The target is a glutathione binding-like protein from Vibrio, or possibly one domain of it. Its binding site is mostly helical, with aromatic and aliphatic side chains lying among charged ones, and loops complete the surface.

Target sequence: ASELVRTALEQAKVEMWHRVVEFQGLYAGFQAFRNISGIYKDRENCIVEWGYESRNRVGAFLPILDERLSESEYLATDAFTIVDITAYIFIEFAENALELTVLKDYSNIARWFKSVEQRPSFHRGA

The starting design is a 67-residue minibinder with two helices and a tail.

Starting sequence: DRRAAKRILKKFLRAYRKLIIREAAYRKEESDDPDEADEELRWLTPEALATLEFLERDFFPPPDDDD

Every structure here is a computer model, and every binding outcome is predicted from those models rather than measured. Each mutant of the binder is compared with its parent, the best design up to that point.

## A50R

Is A50R expected to increase the binder's affinity? No; no real change is expected. Binder Ala50, in helix 2, has no steady contact with the target. Arginine reaches toward the target's Arg19, bringing two positive charges together at no apparent cost. The starting design remains the parent.

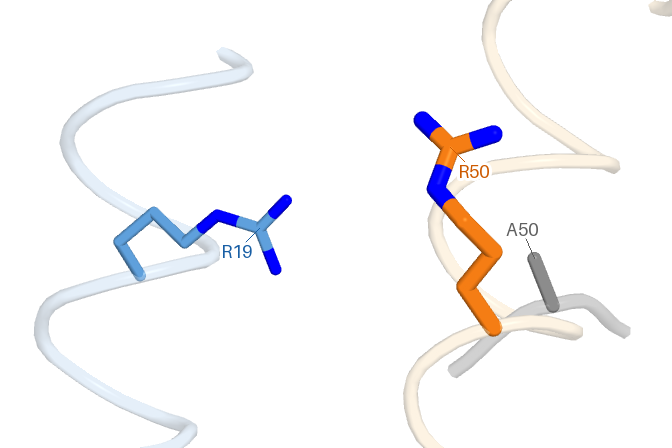
A50R beside target Arg19, with the old side chain gray, the new one orange and the target's residue blue. These views use one predicted model apiece and draw its polar contacts as dashes; the text goes by what most predictions agree on, which may be fewer bonds.

## L19V

If the parent acquires L19V, which way does binding move? Downward, the prediction says. In helix 1, binder Leu19 nestles among the target's Ile85, Tyr88, Ile89 and Phe122. Valine keeps Ile85 and Phe122 but loses Tyr88 and Ile89, probably because it is too short to fill this hydrophobic patch. Leucine stays.

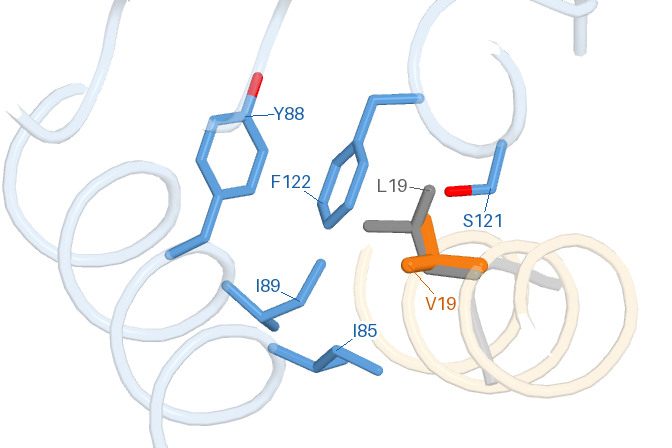
L19V with target Ile85, Tyr88, Ile89 and Phe122.

## Y16V+L55F+P61I

With Y16V+L55F+P61I as the only difference, does binding stay the same? No, it is predicted to decrease. Binder Tyr16 lies against target Ile85, Thr86 and Ile89 and hydrogen-bonds to Thr86, whereas valine touches only Ile89. Binder Phe55 gains packing with target Leu26 and Ile89, but Ile61 in the tail gives up proline's hold on target Tyr40. The whole binder also shifts, so no single substitution can be blamed, and none is kept.

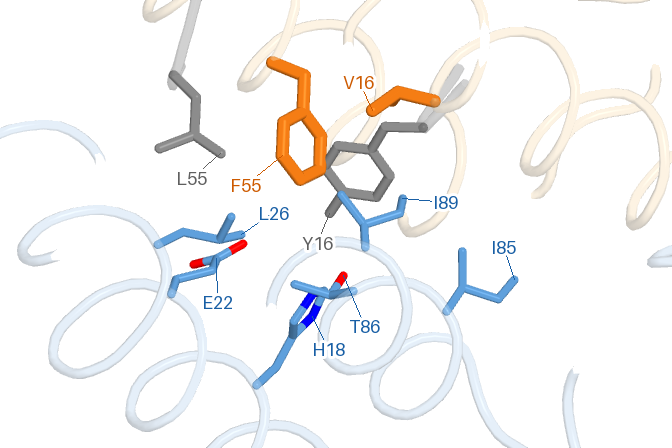
Y16V+L55F with target Leu26, Ile85, Thr86 and Ile89.

## L55Y

What's the binding verdict on L55Y? Indifferent, with no real change predicted. Binder Leu55 only grazes the target's Leu26, while tyrosine rests against Leu26, Tyr27 and Phe30. The cost of placing a polar hydroxyl near this greasy surface may offset the added packing. The parent is unchanged.

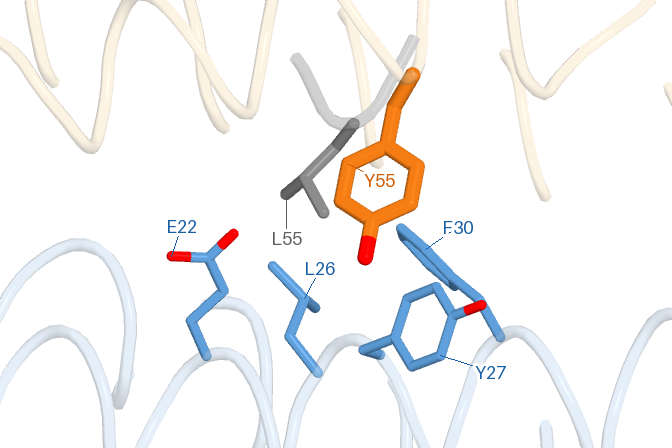
L55Y with target Leu26, Tyr27 and Phe30.

## L9V

Is it fair to say that L9V outperforms the parent? No; its predicted binding is on par. Binder Leu9 touches the target's Ile39, and valine touches both Ile39 and Phe33. A smaller aliphatic side chain seems adequate here, but it is not carried forward.

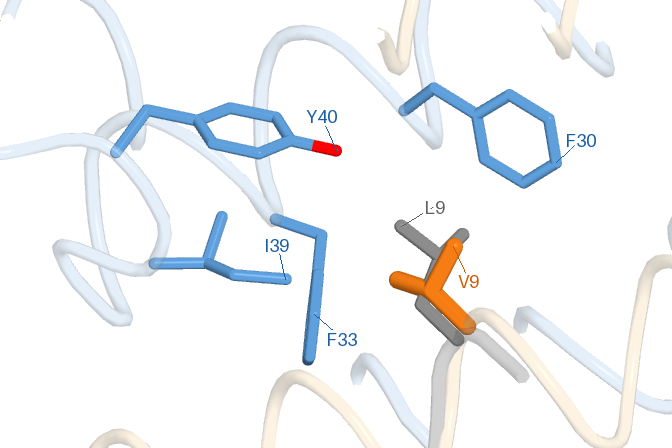
L9V with target Phe30, Phe33 and Ile39.

## D58M

Is D58M expected to raise affinity? Yes, an increase is expected. Binder Asp58, late in helix 2, has no lasting partner on the target. Methionine settles against the target's Leu26, Tyr27 and Phe30, and a flexible, nonpolar chain plausibly suits that patch much better than a carboxylate that needs water. Along the same helix, binder Glu47 gains a salt bridge to target Arg19, and binder Thr51 a hydrogen bond to target His18. This mutant becomes the parent.

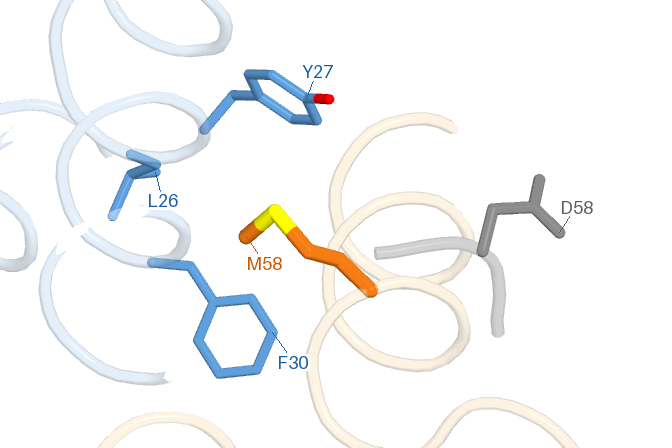
D58M with target Leu26, Tyr27 and Phe30.

## R22N

Suppose the new parent acquires R22N: where does binding go? Probably nowhere; the prediction is flat. Binder Arg22 touches target Ser121 and hydrogen-bonds to the backbone of His123. Asparagine bonds to the target backbone at Ser121 and Arg124 instead, apparently an even trade. Arginine stays.

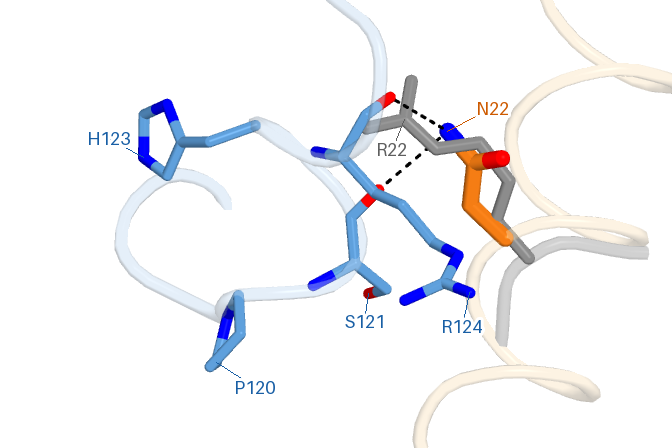
R22N with target Ser121, His123 and Arg124.

## F12M+E40S+W43F

If F12M+E40S+W43F is all that changes, does binding remain the same? Yes, about the same, as modelled. At binder position 12, methionine keeps phenylalanine's contact with target Phe93 and exchanges Glu92 for Ile89. Position 40 has no steady contact either way. Binder Trp43 leans on target Gln11 and Val14, while phenylalanine merely brushes Ile82. The effects may be small or may cancel, and the set is not kept.

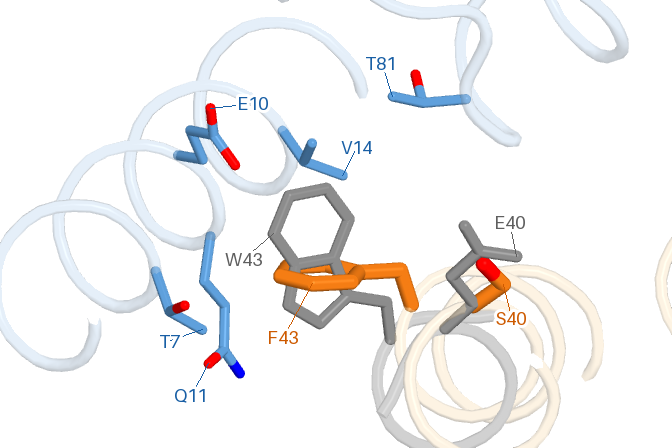
E40S+W43F with target Gln11, Val14 and Thr81.

## L9F

What's the verdict on L9F? Unfavorable: much weaker binding is predicted. In this parent, binder Leu9 fits among the target's Phe30, Phe33 and Phe93. Phenylalanine keeps Phe30 and picks up Ile39 but loses the other rings, suggesting that it is too bulky for the space. Farther away, the salt bridge from binder Glu47 to target Arg19 disappears. Leucine is retained.

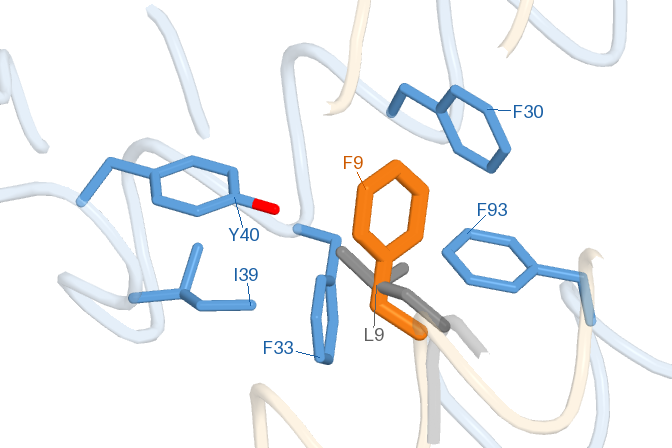
L9F with target Phe30, Phe33, Ile39 and Phe93.

## I20V

Can I20V be said to outperform the parent? Yes; it is predicted to bind more strongly. Binder Ile20 touches the target's Ile82 and Ile85, and valine touches only Ile85. No new contact explains the gain, though removing a carbon may relieve crowding. The mutant, which also carries D58M, becomes the parent.

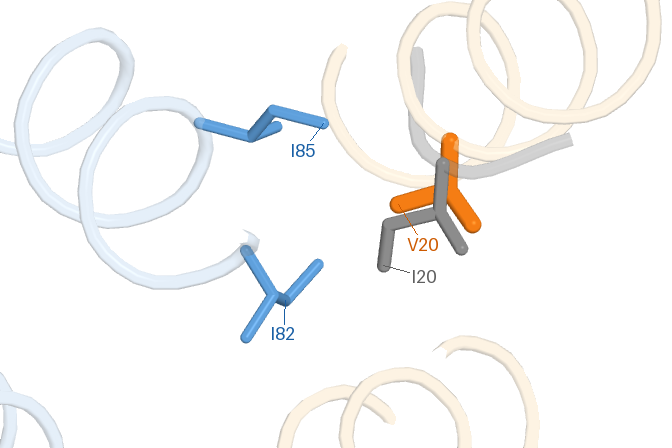
I20V with target Ile82 and Ile85.

## R22N alongside Val20

Is R22N expected to increase affinity now that the binder has Val20? No; no change is expected. Binder Arg22 rests on target Ser121, and asparagine again adds hydrogen bonds to the target backbone at Ser121 and Arg124. Such bonds may do little more than replace bonds to water. The parent keeps arginine.

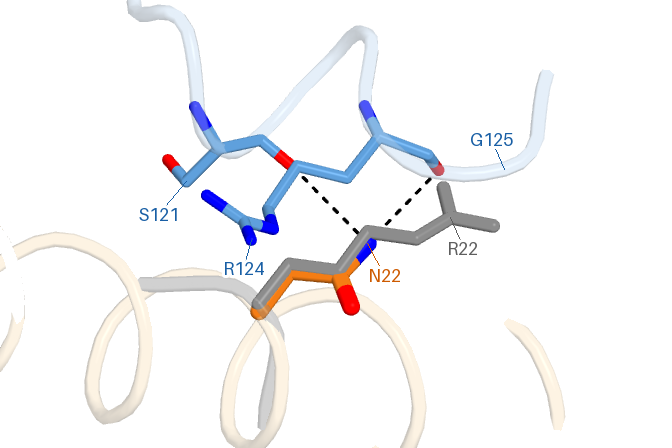
R22N with target Ser121, Arg124 and Gly125.

## F59L

If the parent takes on F59L, in which direction does binding move? Sharply downward, by prediction. Binder Phe59, at the end of helix 2, meets target Phe30 and makes a backbone hydrogen bond to Tyr40. Leucine does both too, so these contacts do not explain the drop. Binder Phe12 changes partners, leaving target Glu92 for Leu26 and Ile89, which hints that the ring at position 59 supports the surrounding packing. The substitution is dropped.

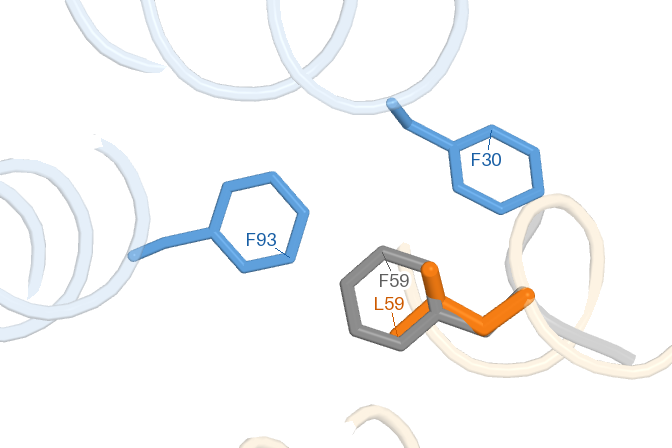
F59L with target Phe30 and Phe93.

## W43F+L44M+A50R

With only W43F+L44M+A50R separating mutant from parent, is binding the same? No, it is predicted to increase. Binder Trp43 touches target Val14 and Ile82, whereas phenylalanine lies against Gln11 and Val14. Binder Met44 keeps leucine's contact with target Ile82, which binder Ala48 now reaches too. Binder Arg50, unlike alanine, lies against target Arg19 despite their shared charge.

Helix 2 may simply seat better. A50R alone and W43F in another combination bring no predicted gain in earlier parents, but L44M is never tried alone, so the credit belongs to the set. All three pass into the new parent.

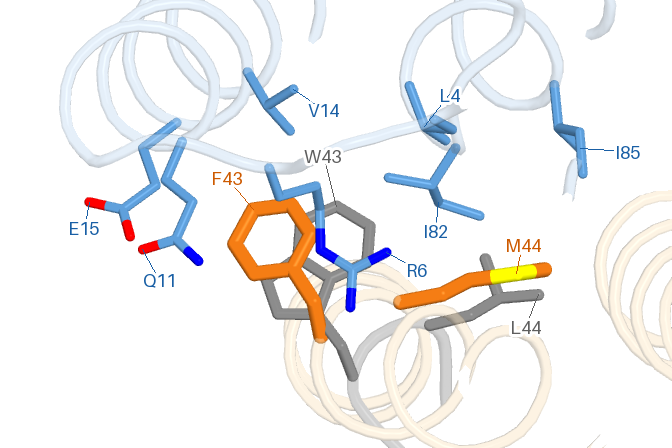
W43F+L44M with target Gln11, Val14 and Ile82.

## F59L in the updated parent

What's the binding verdict on F59L in this background? Unfavorable, with far weaker binding predicted. Leucine again preserves the contacts with target Phe30 and Tyr40, and binder Phe12 again leaves target Glu92 for hydrophobic neighbors. The repetition suggests that position 59 needs the size or flat shape of a ring as well as hydrophobicity. Phenylalanine stays.

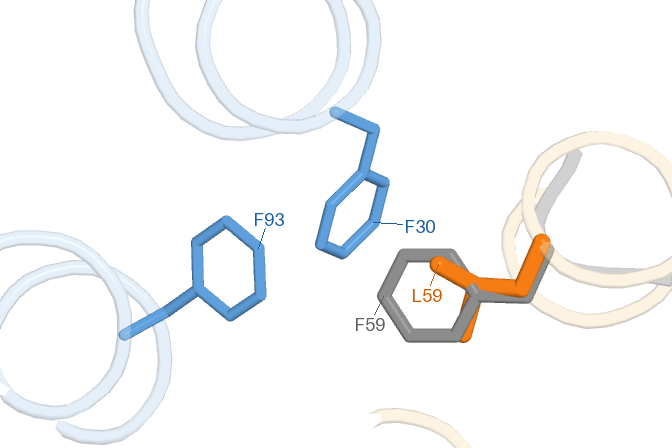
F59L beside target Phe30 and Phe93.

## F59D

Is it accurate to say that F59D outperforms the parent? No; it is predicted to underperform by a wide margin. Aspartate touches and hydrogen-bonds to target Tyr40 but abandons Phe30, and binder Leu9 loses target Phe33. A small, charged side chain is probably poor cover for this aromatic surface. The parent stands.

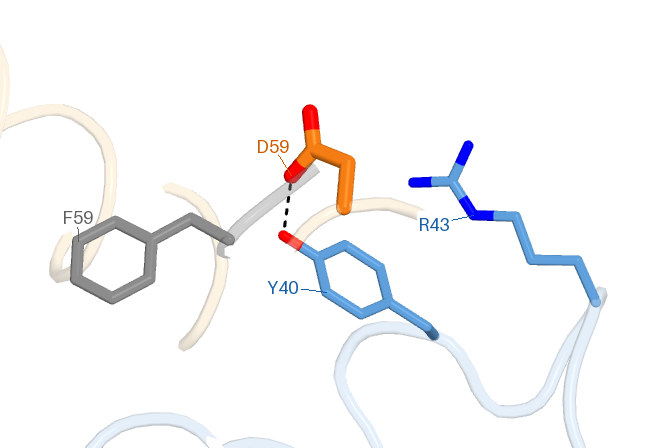
F59D with target Tyr40 and Arg43, the old binder laid onto the new pose.

## L9M

Should L9M be expected to increase affinity? No; a large decrease is expected. Methionine keeps binder Leu9's contacts with target Phe30 and Phe33 and even adds Phe93, so the local contacts do not account for the loss. In helix 2, however, binder Ala48 and Thr51 lose their packing with target Ile82 and Glu22, respectively. Like phenylalanine, methionine may reach too far and disturb the fit, which compact valine would avoid. Leucine remains.

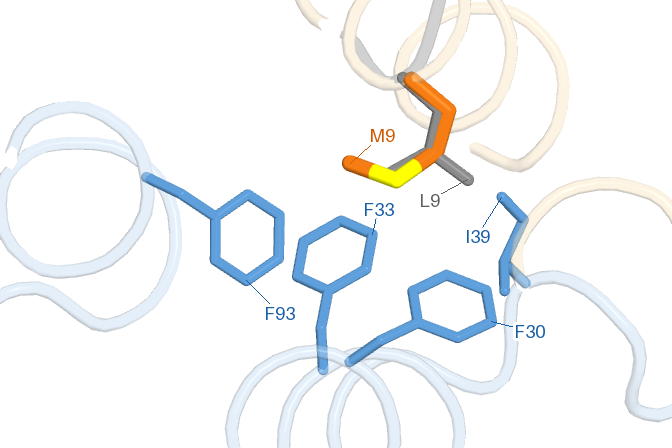
L9M with target Phe30, Phe33 and Phe93.

## A5V+Y16K+D64I

Where does binding go if the parent acquires A5V+Y16K+D64I? Steeply downward, according to the prediction. In the parent, binder Ala5 sits against target Phe33 and Ile39, binder Tyr16 covers target Ile85, Thr86 and Ile89, and binder Asp64 skims target Arg43. The mutant cannot be placed reliably on the target, so its contacts are unknown. Putting a charged lysine on tyrosine's largely nonpolar patch is a plausible cause, but the other substitutions may contribute. None is kept.

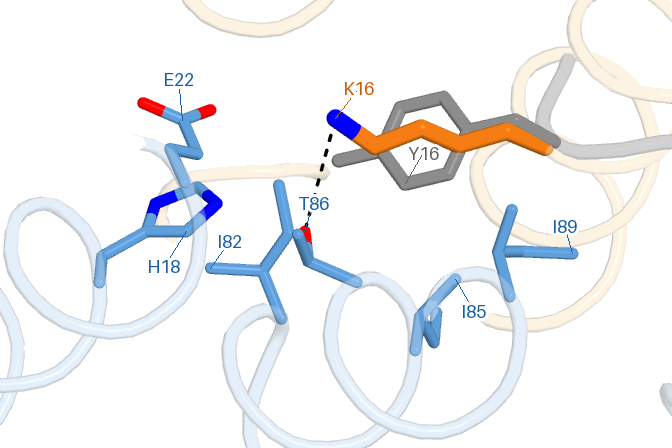
Y16K with target Ile85, Thr86 and Ile89.

## E36Y

If E36Y is the sole difference, does binding hold steady? No, it is predicted to fall. Neither glutamate nor tyrosine at binder position 36 keeps up a contact with the target, so the interface offers no explanation. An effect on the stability of helix 2 is possible. Glutamate stays.

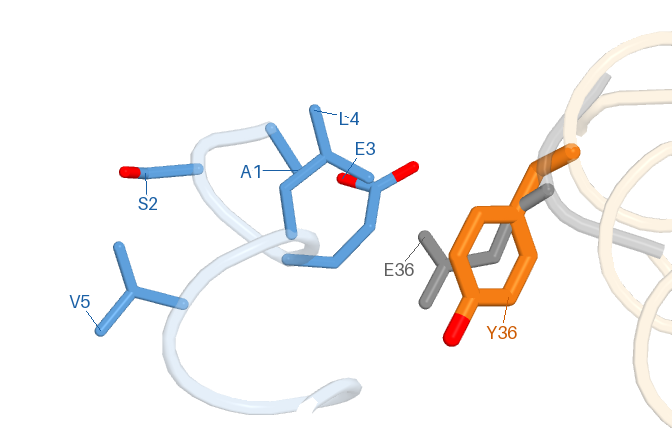
E36Y with target Ala1, Ser2, Glu3 and Leu4.

## E40V

What's the verdict on E40V? Indifferent: computed binding hardly moves. Binder Glu40 has no steady target partner, and neither does valine, as with serine earlier. The position seems to contribute little to the interface, and the parent is retained.

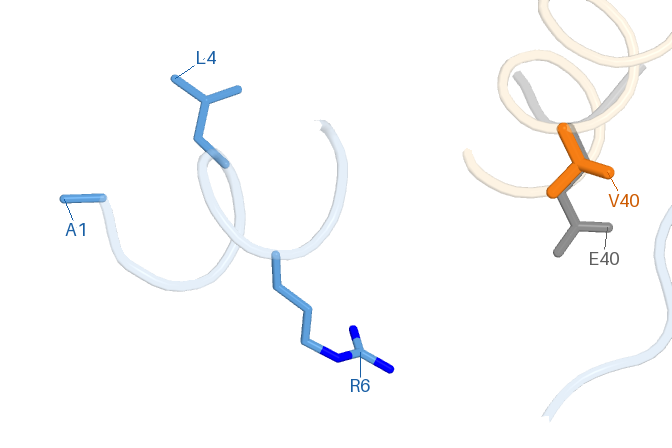
E40V with target Ala1, Leu4 and Arg6.

## The resulting design

The best design overall carries I20V+W43F+L44M+A50R+D58M. It is predicted to bind far better than the starting design, and its interface is modelled with confidence.

Final sequence: DRRAAKRILKKFLRAYRKLVIREAAYRKEESDDPDEADEELRFMTPEALRTLEFLERMFFPPPDDDD

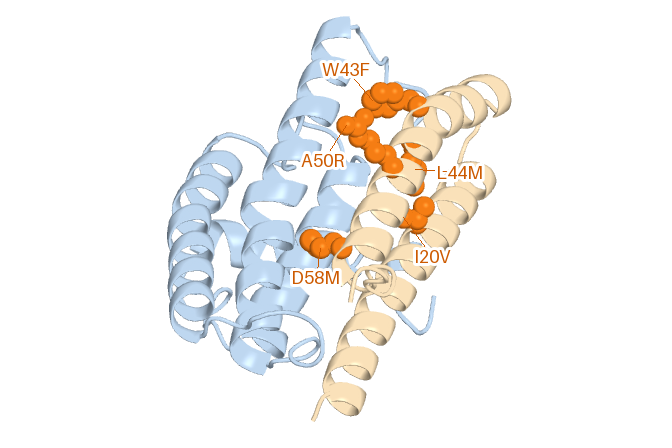
The whole final complex, with the target pale blue, the binder pale orange and the side chains that differ from the start as orange spheres.

What does this target want from a binder? The predictions favor closely fitted hydrophobic side chains on two patches. The first, formed by target Leu26, Tyr27, Phe30, Phe33 and Phe93, is covered by binder positions 9, 12, 55, 58 and 59. It favors a compact aliphatic residue at 9, nonpolar methionine over aspartate at 58, and phenylalanine at 59.

The second, formed by target Ile82, Ile85, Tyr88, Ile89 and Phe122, favors leucine's reach at binder position 19 and the smaller valine at 20. Binder Tyr16, with its hydrogen bond to target Thr86, also looks worth keeping, although it is only ever replaced alongside other substitutions. In helix 2, binder Phe43, Met44 and Arg50 are favored as a group. Around the patches, modelled salt bridges join binder Arg2, Glu23 and Glu47 to target Asp42, Arg119 and Arg19, respectively, though no mutant replaces them.

The predictions argue against longer or bulkier side chains at binder position 9, a shorter one at 19, tyrosine at 36, loss of the ring at 59, and charges facing either hydrophobic patch. Added contacts at 22 and 55 bring no predicted gain, so a side chain's size and chemical fit appear to be better guides than how much of the target it touches.